# Design review: a nanobody against an HTH cro/C1-type domain-containing protein

The target is an HTH cro/C1-type domain-containing protein from Bacillota.

Target sequence: MPIRIRLKEILADRNMSQRELARLMQVRPNTINRLCQDNVTTAFFDTLEHICRTLDISLHELLVMEDE

Starting nanobody, numbered sequentially rather than by an antibody scheme: EVQLVESGGGLVQPGGSLRLSCAASGFTLGDIFPIHWVRRAPGKGEELVARIFALLGVTYYADSVKGRFTISADISKNTAYLQMNSLRVEDTAVYYCARPDEVILEPDEEPDFDHWGQGTLVTVSS

The two are predicted to dock like this:
């Protein structure tokens, strides 16, 4: 059961840069950039939760479970 | 601090039933944070038994337990459950609930578990 991170799509929909999100979260830009890459293999739940609080979205919006 | 506490183990005859509980603290089961049941039996390594993403209701079961075990969660109690029916001698093991810190995005990969409970012993014997 694959899981996909929709962060890149959400930022695009909001016309928000990765660097802007990193500033709001007080993290390094690379932390956000890594989660937006097509080849990302893992992500910390704590980081995903922090993103959700910053963007005022649910984890359901950020993580999508795909049936292949 | 993430903590997991198992309960409900015991001695049961083949064909019997038990319900295991996993009380969680330090995080909310109401999100898509998965809870896993893992068992360790003598002569066998660790086996992932079941997984639930509680809010989404998405579950996984090992082939060895499909149709006999049911994983569930009570979000209001922040507790996951494993209902074990039609128990067999080979189900004898210490059962642990476990959670990773990272979601695995690669298909068919199993997570490394970062948080474990103390385990609860299930013995299936005549």
């Amino acid at each position: 059961m694959p899981i996909r991170i929709r962060l890149k799509e959400i930022l695009a929909d909001r016309n928000m840069s990765q660097r802007e999100l990193a500033r709001l979260m007080q993290v390094r830009p690379n932390t956000i950039n890594r989660l937006c890459q097509d080849n990302v293999t893992t992500a910390f739940f704590d980081t995903l939760e922090h993103i959700c609080r910053t963007l005022d979205i649910s984890l359901h919006e950020l993580l999508v479970m795909e049936d292949e | 601090e993430v903590q997991l506490v198992e309960s409900g183990g015991g001695l049961v005859q083949p064909g019997g039933s038990l319900r295991l509980s996993c009380a969680a603290s330090g995080f909310t089961l109401g999100d898509i944070f998965p809870i896993h049941w893992v068992r360790r039996a003598p002569g066998k390594g660790e086996e992932l038994v079941a997984r639930i993403f509680a809010l989404l209701g998405v579950t996984y079961y090992a082939d060895s337990v499909k149709g006999r075990f049911t994983i569930s969660a009570d979000i209001s109690k922040n507790t996951a459950y494993l209902q074990m029916n039609s128990l067999r001698v080979e189900d004898t093991a210490v059962y642990y609930c476990a959670r990773p810190d990272e979601v695995i995005l690669e298909p068919d990969e199993e997570p490394d578990f970062d948080h474990w409970g103390q385990g609860t012993l299930v013995t299936v014997s005549s």

All structures and binding effects here are computed predictions, not experimental findings.

## 1. E102G, E106G and E110N

Predicted binding strength for the E102G, E106G and E110N variant is lower than for the starting design. The replacements strip three negative charges from CDR3, but neither design docks reliably, so contacts cannot explain the decline.

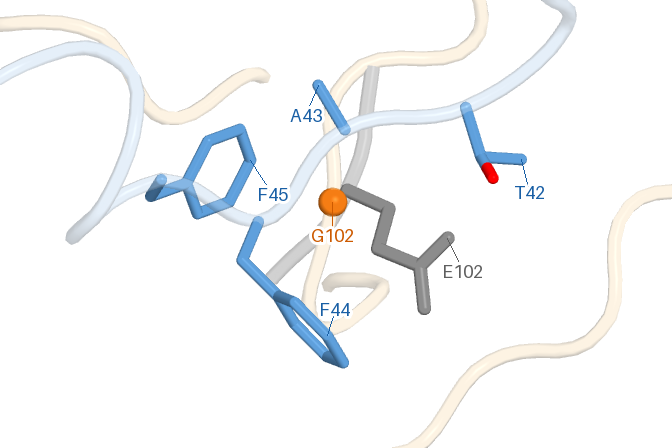
E102G, with the old side chain gray, the new residue orange, and target T42, A43, F44 and F45 blue. The close-ups each come from a single predicted structure, whose polar contacts are dashed; the description keeps to bonds found in a majority of the models.

## 2. I32N

With I32N in place, the target is predicted to be engaged worse than by the starting design. This CDR1 replacement may remove useful hydrophobic surface, though neither design has a dependable placement to confirm it.

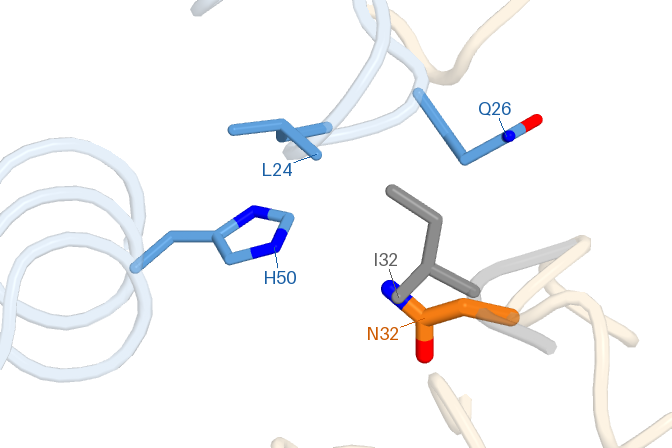
I32N near target L24, Q26 and H50, with the old binder overlaid on the new pose.

## 3. L105F

Following L105F, predicted binding is enhanced. The nanobody now takes a defined position, with this CDR3 residue against target I3, I5, V40, T41, T42, A43 and L63, and its backbone hydrogen-bonded to that of T41. The larger ring probably fills this mostly hydrophobic site better than leucine. L105F is carried forward.

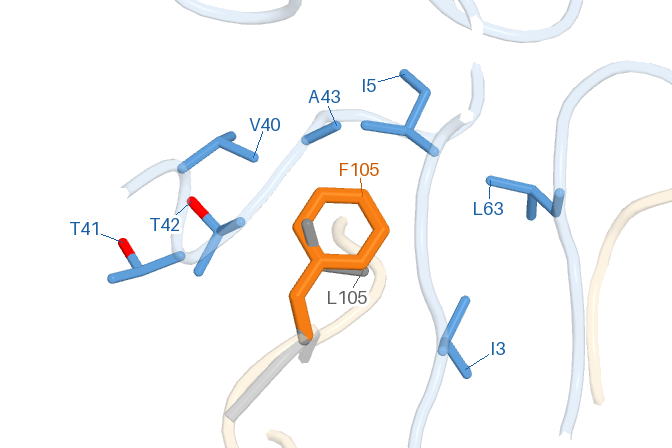
L105F among target I3, I5, V40, T41, T42, A43 and L63.

## 4. I32G, F33L and F105L

Computed binding strength for the I32G, F33L and F105L variant is far lower than for the best design so far. Beforehand, binder I32 lies against target F45, L48, E49 and L59, and binder F33 against target F45. Shrinking both while undoing L105F leaves no reliable docking. Lost hydrophobic packing is the likely cause, but the three effects cannot be separated.

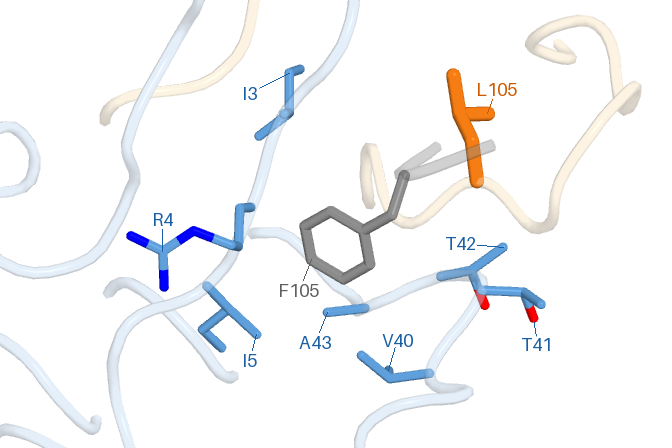
F105L overlaid on the earlier pose, near target I3, I5, V40 and A43.

## 5. L56N

With L56N in place, modelled engagement is far worse than for the best design so far. The CDR2 leucine rests against target H60 and M65, whereas the variant has no settled position. Asparagine is similar in size but polar, which suggests that this patch needs a nonpolar partner.

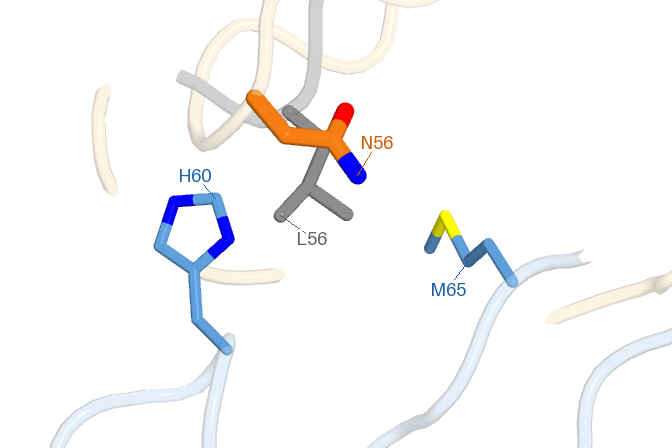
L56N overlaid on the earlier pose, beside target H60 and M65.

## 6. I32M and E102V

Following I32M and E102V, predicted binding is greatly reduced, and placement becomes uncertain. Binder E102 had hydrogen-bonded to target T42 and touched A43 and F44. Valine's side chain cannot make that bond, and flexible methionine may fit the target helices less well than isoleucine. Either replacement could be responsible.

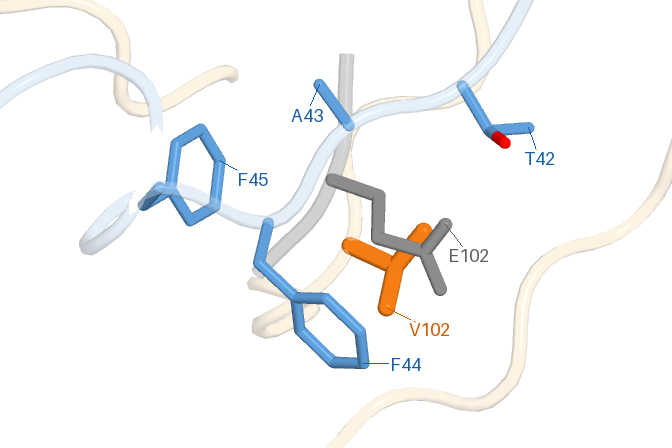
E102V beside target T42, A43, F44 and F45.

## 7. F33Y and V58A

Predicted binding strength for the F33Y and V58A variant is higher than for the best design so far. Binder Y33 keeps its ring against target F45 and adds a hydrogen bond to E49. In CDR2, the smaller A58 retains target M65 but loses M1, while binder F105 gains target R4. The new bond may help, although neither replacement is tested alone. Both are kept.

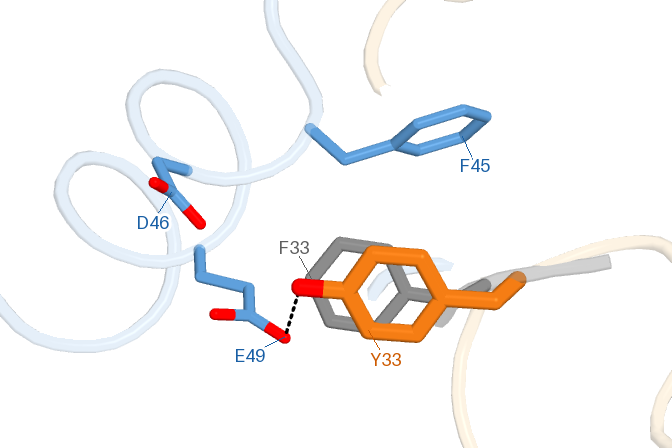
F33Y beside target F45, D46 and E49.

## 8. F105E

With F105E in place, the target is predicted to be engaged far worse than by the best design so far. The ring's broad contact gives way to an uncertain placement. Burying a carboxylate among target I3, I5, V40 and L63 would probably cost both packing and hydration.

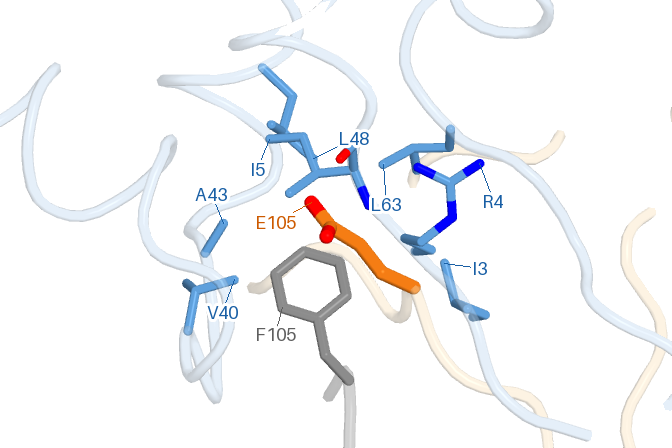
F105E overlaid on the earlier pose, among target I3, I5, V40, A43 and L63.

## 9. D101K

Following D101K, predicted binding is essentially unaltered. This CDR3 position bonds to target F45 backbone to backbone, which may explain why it tolerates charge reversal. Lysine adds contact with target F44, binder F53 gains target L59 and L63, and binder P100 gains target F45. These bring no clear benefit, and the variant is set aside.

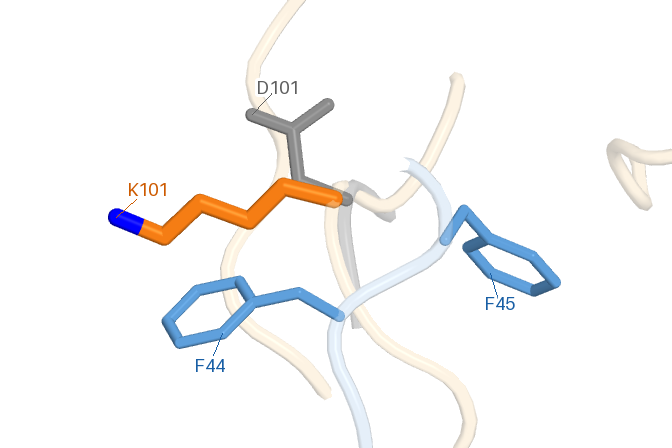
D101K beside target F44 and F45.

## 10. V103W

Modelled binding strength for the V103W variant is lower than for the best design so far. The CDR3 valine sits against target I3, A43 and F45. Tryptophan keeps I3, F45 and the backbone bond to A43, but loses the packing against A43, perhaps because it is too bulky. A new backbone hydrogen bond from binder L55 to target H60 does not compensate.

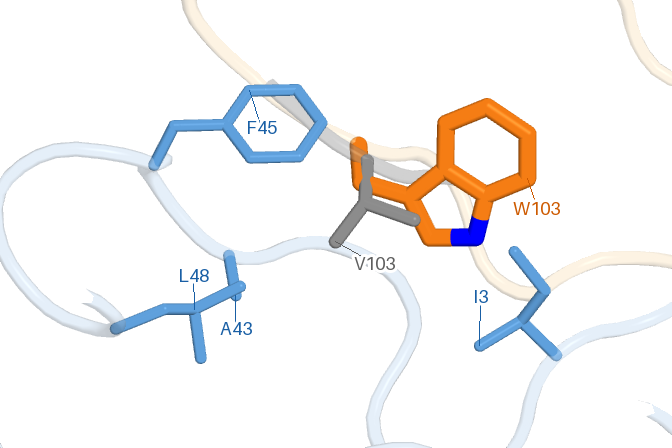
V103W among target I3, A43, F45 and L48.

## 11. T28S, D101K and V103G

With T28S, D101K and V103G in place, predicted engagement is far worse than for the best design so far, and docking is unreliable. Binder T28 has no consistent target contact, and D101K alone is neutral. Suspicion therefore falls on V103G, which removes a packing side chain and may loosen the backbone that pairs with target A43.

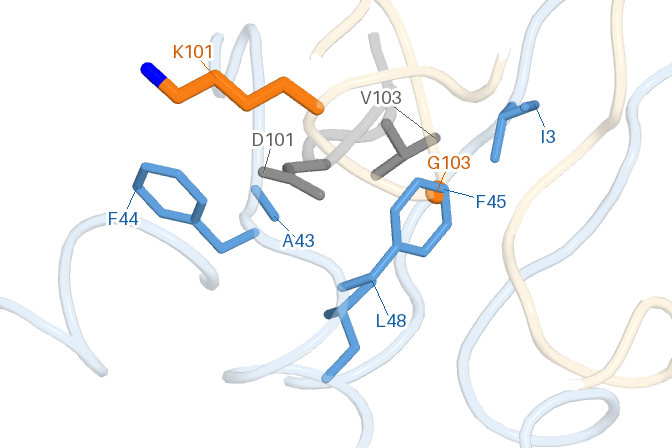
V103G and D101K overlaid on the earlier pose, near target I3, A43, F44 and F45.

## 12. I104V

Following I104V, computed binding is enhanced. The CDR3 isoleucine leans on target T42, whereas valine only grazes I3, T41 and T42. These lighter contacts do not explain the gain, though valine preserves the beta-branching that suits an extended backbone. I104V is carried forward.

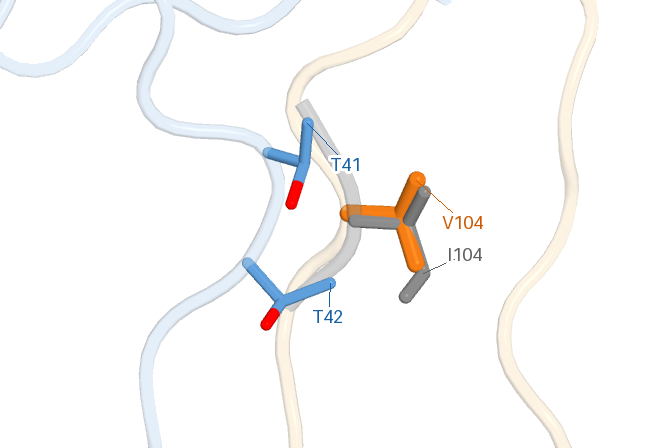
I104V beside target T41 and T42.

## 13. V103I and E109V

Predicted binding strength for the V103I and E109V variant is about level with the best design so far. Binder I103 keeps valine's contacts with target I3, A43 and F45, including the backbone bond, and binder L55 gains target L59. Position 109 makes no lasting contact in either form. The variant is not adopted.

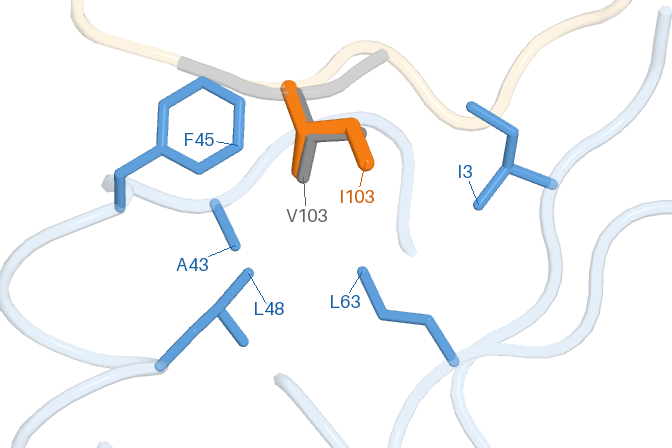
V103I among target I3, A43, F45, L48 and L63.

## 14. V103I and D108G

With V103I and D108G in place, the target is predicted to be engaged about as well as by the best design so far. Binder I103 again preserves valine's contacts, and binder L55 again reaches target L59. Neither aspartate nor glycine at 108 touches the target steadily, consistent with the lack of change. This variant is also set aside.

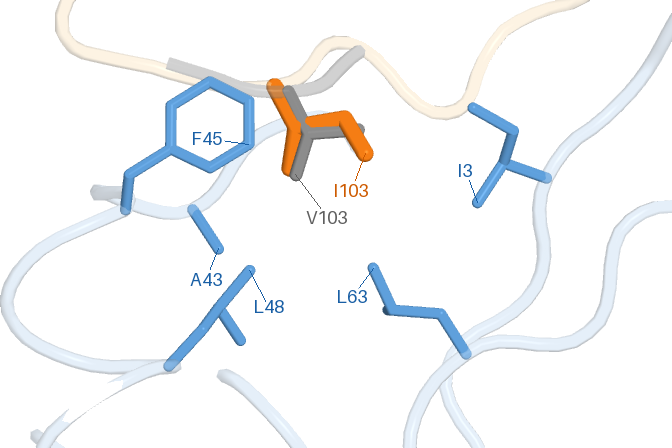
V103I with target I3, A43, F45, L48 and L63 around it.

## 15. Y33L

Following Y33L, predicted binding is greatly reduced. Both residues touch target F45, and tyrosine's bond to E49 is already absent from the best design so far, so the lost aromatic ring is the likelier cause. CDR3 contacts also shift: binder V103 loses target I3, binder F105 loses target R4 but gains a backbone bond with I3, and binder P107 meets target M1.

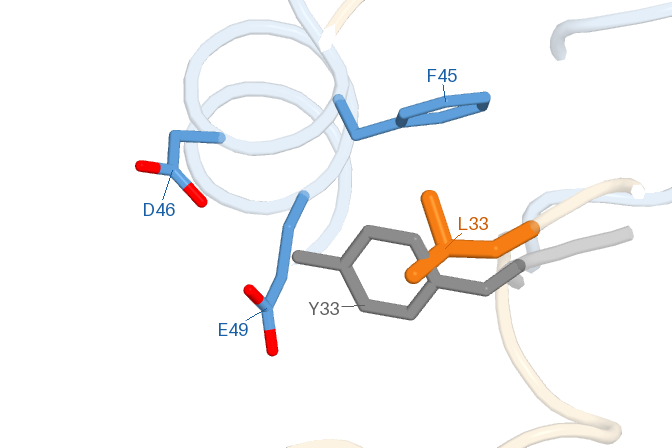
Y33L beside target F45, D46 and E49.

## 16. Y33E

Computed binding strength for the Y33E variant is far lower than for the best design so far, and no dependable complex emerges. Glutamate removes the ring that meets target F45 and would bring a negative charge near target D46 and E49, where repulsion is plausible.

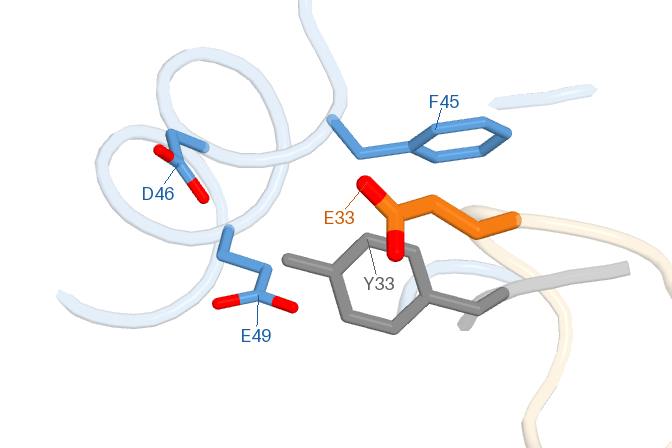
Y33E overlaid on the earlier pose, beside target F45, D46 and E49.

## 17. D101K, V103I and D108G

With D101K, V103I and D108G in place, modelled engagement is better than for the best design so far. Binder K101 adds contact with target F44, I103 retains valine's partners, and both keep their backbone bonds, while G108 makes no steady contact. In CDR2, F53, L55 and L56 gain target L63, L59 and I3, respectively. Binder E102 loses its hydrogen bond to target T42 and its contact with A43.

Each replacement has appeared in a neutral variant, so the benefit seems to come from the combination, perhaps through closer CDR2 packing. All three are kept.

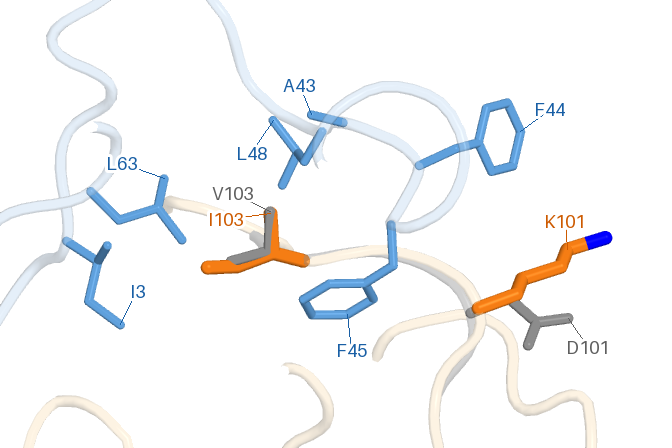
V103I and D101K among target I3, A43, F44, F45, L48 and L63.

## 18. E102Y

Following E102Y, predicted binding is essentially unaltered. Tyrosine lies against target T42 and F44, as glutamate does, suggesting that the charge is dispensable here. Binder F53, L56 and V104 lose target L63, I3 and T42, respectively, at no clear net cost. The replacement is not kept.

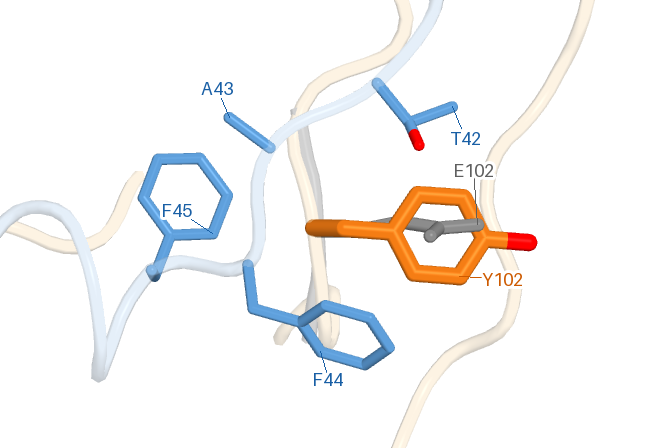
E102Y beside target T42, A43, F44 and F45.

## The resulting design and what the target wants

The best design overall is variant 17: EVQLVESGGGLVQPGGSLRLSCAASGFTLGDIYPIHWVRRAPGKGEELVARIFALLGATYYADSVKGRFTISADISKNTAYLQMNSLRVEDTAVYYCARPKEIVFEPGEEPDFDHWGQGTLVTVSS

It carries F33Y, V58A, D101K, V103I, I104V, L105F and D108G. It is predicted to bind far better than the starting design, with moderate confidence in the modelled interface.

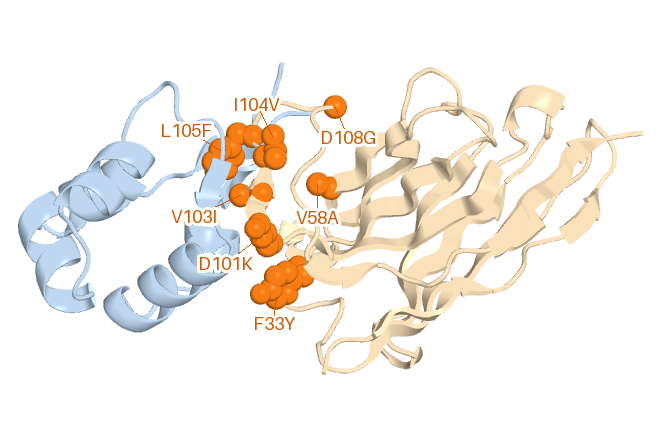
The final complex, with the target pale blue, the binder pale orange, and side chains that differ from the start as orange spheres.

The predictions favor an extended CDR3 whose positions 101, 103 and 105 pair backbone to backbone with target F45, A43 and T41. Phenylalanine at 105 appears to anchor it among target I3, I5, V40 and L63. Position 103 suits valine or isoleucine, and 104 favors valine over isoleucine. There is more freedom at 101, which accepts aspartate or lysine, and at 102, which accepts glutamate or tyrosine.

Around this segment, the predictions favor an aromatic residue at binder position 33 against target F45, and leucine at 56 beside target H60. Binder I32 is worth retaining, although the evidence comes from combined replacements or uncertain docking.

The binder changes to avoid, on these predictions, are leucine or glutamate at 33 or 105, asparagine at 32 or 56, and tryptophan or, probably, glycine at 103.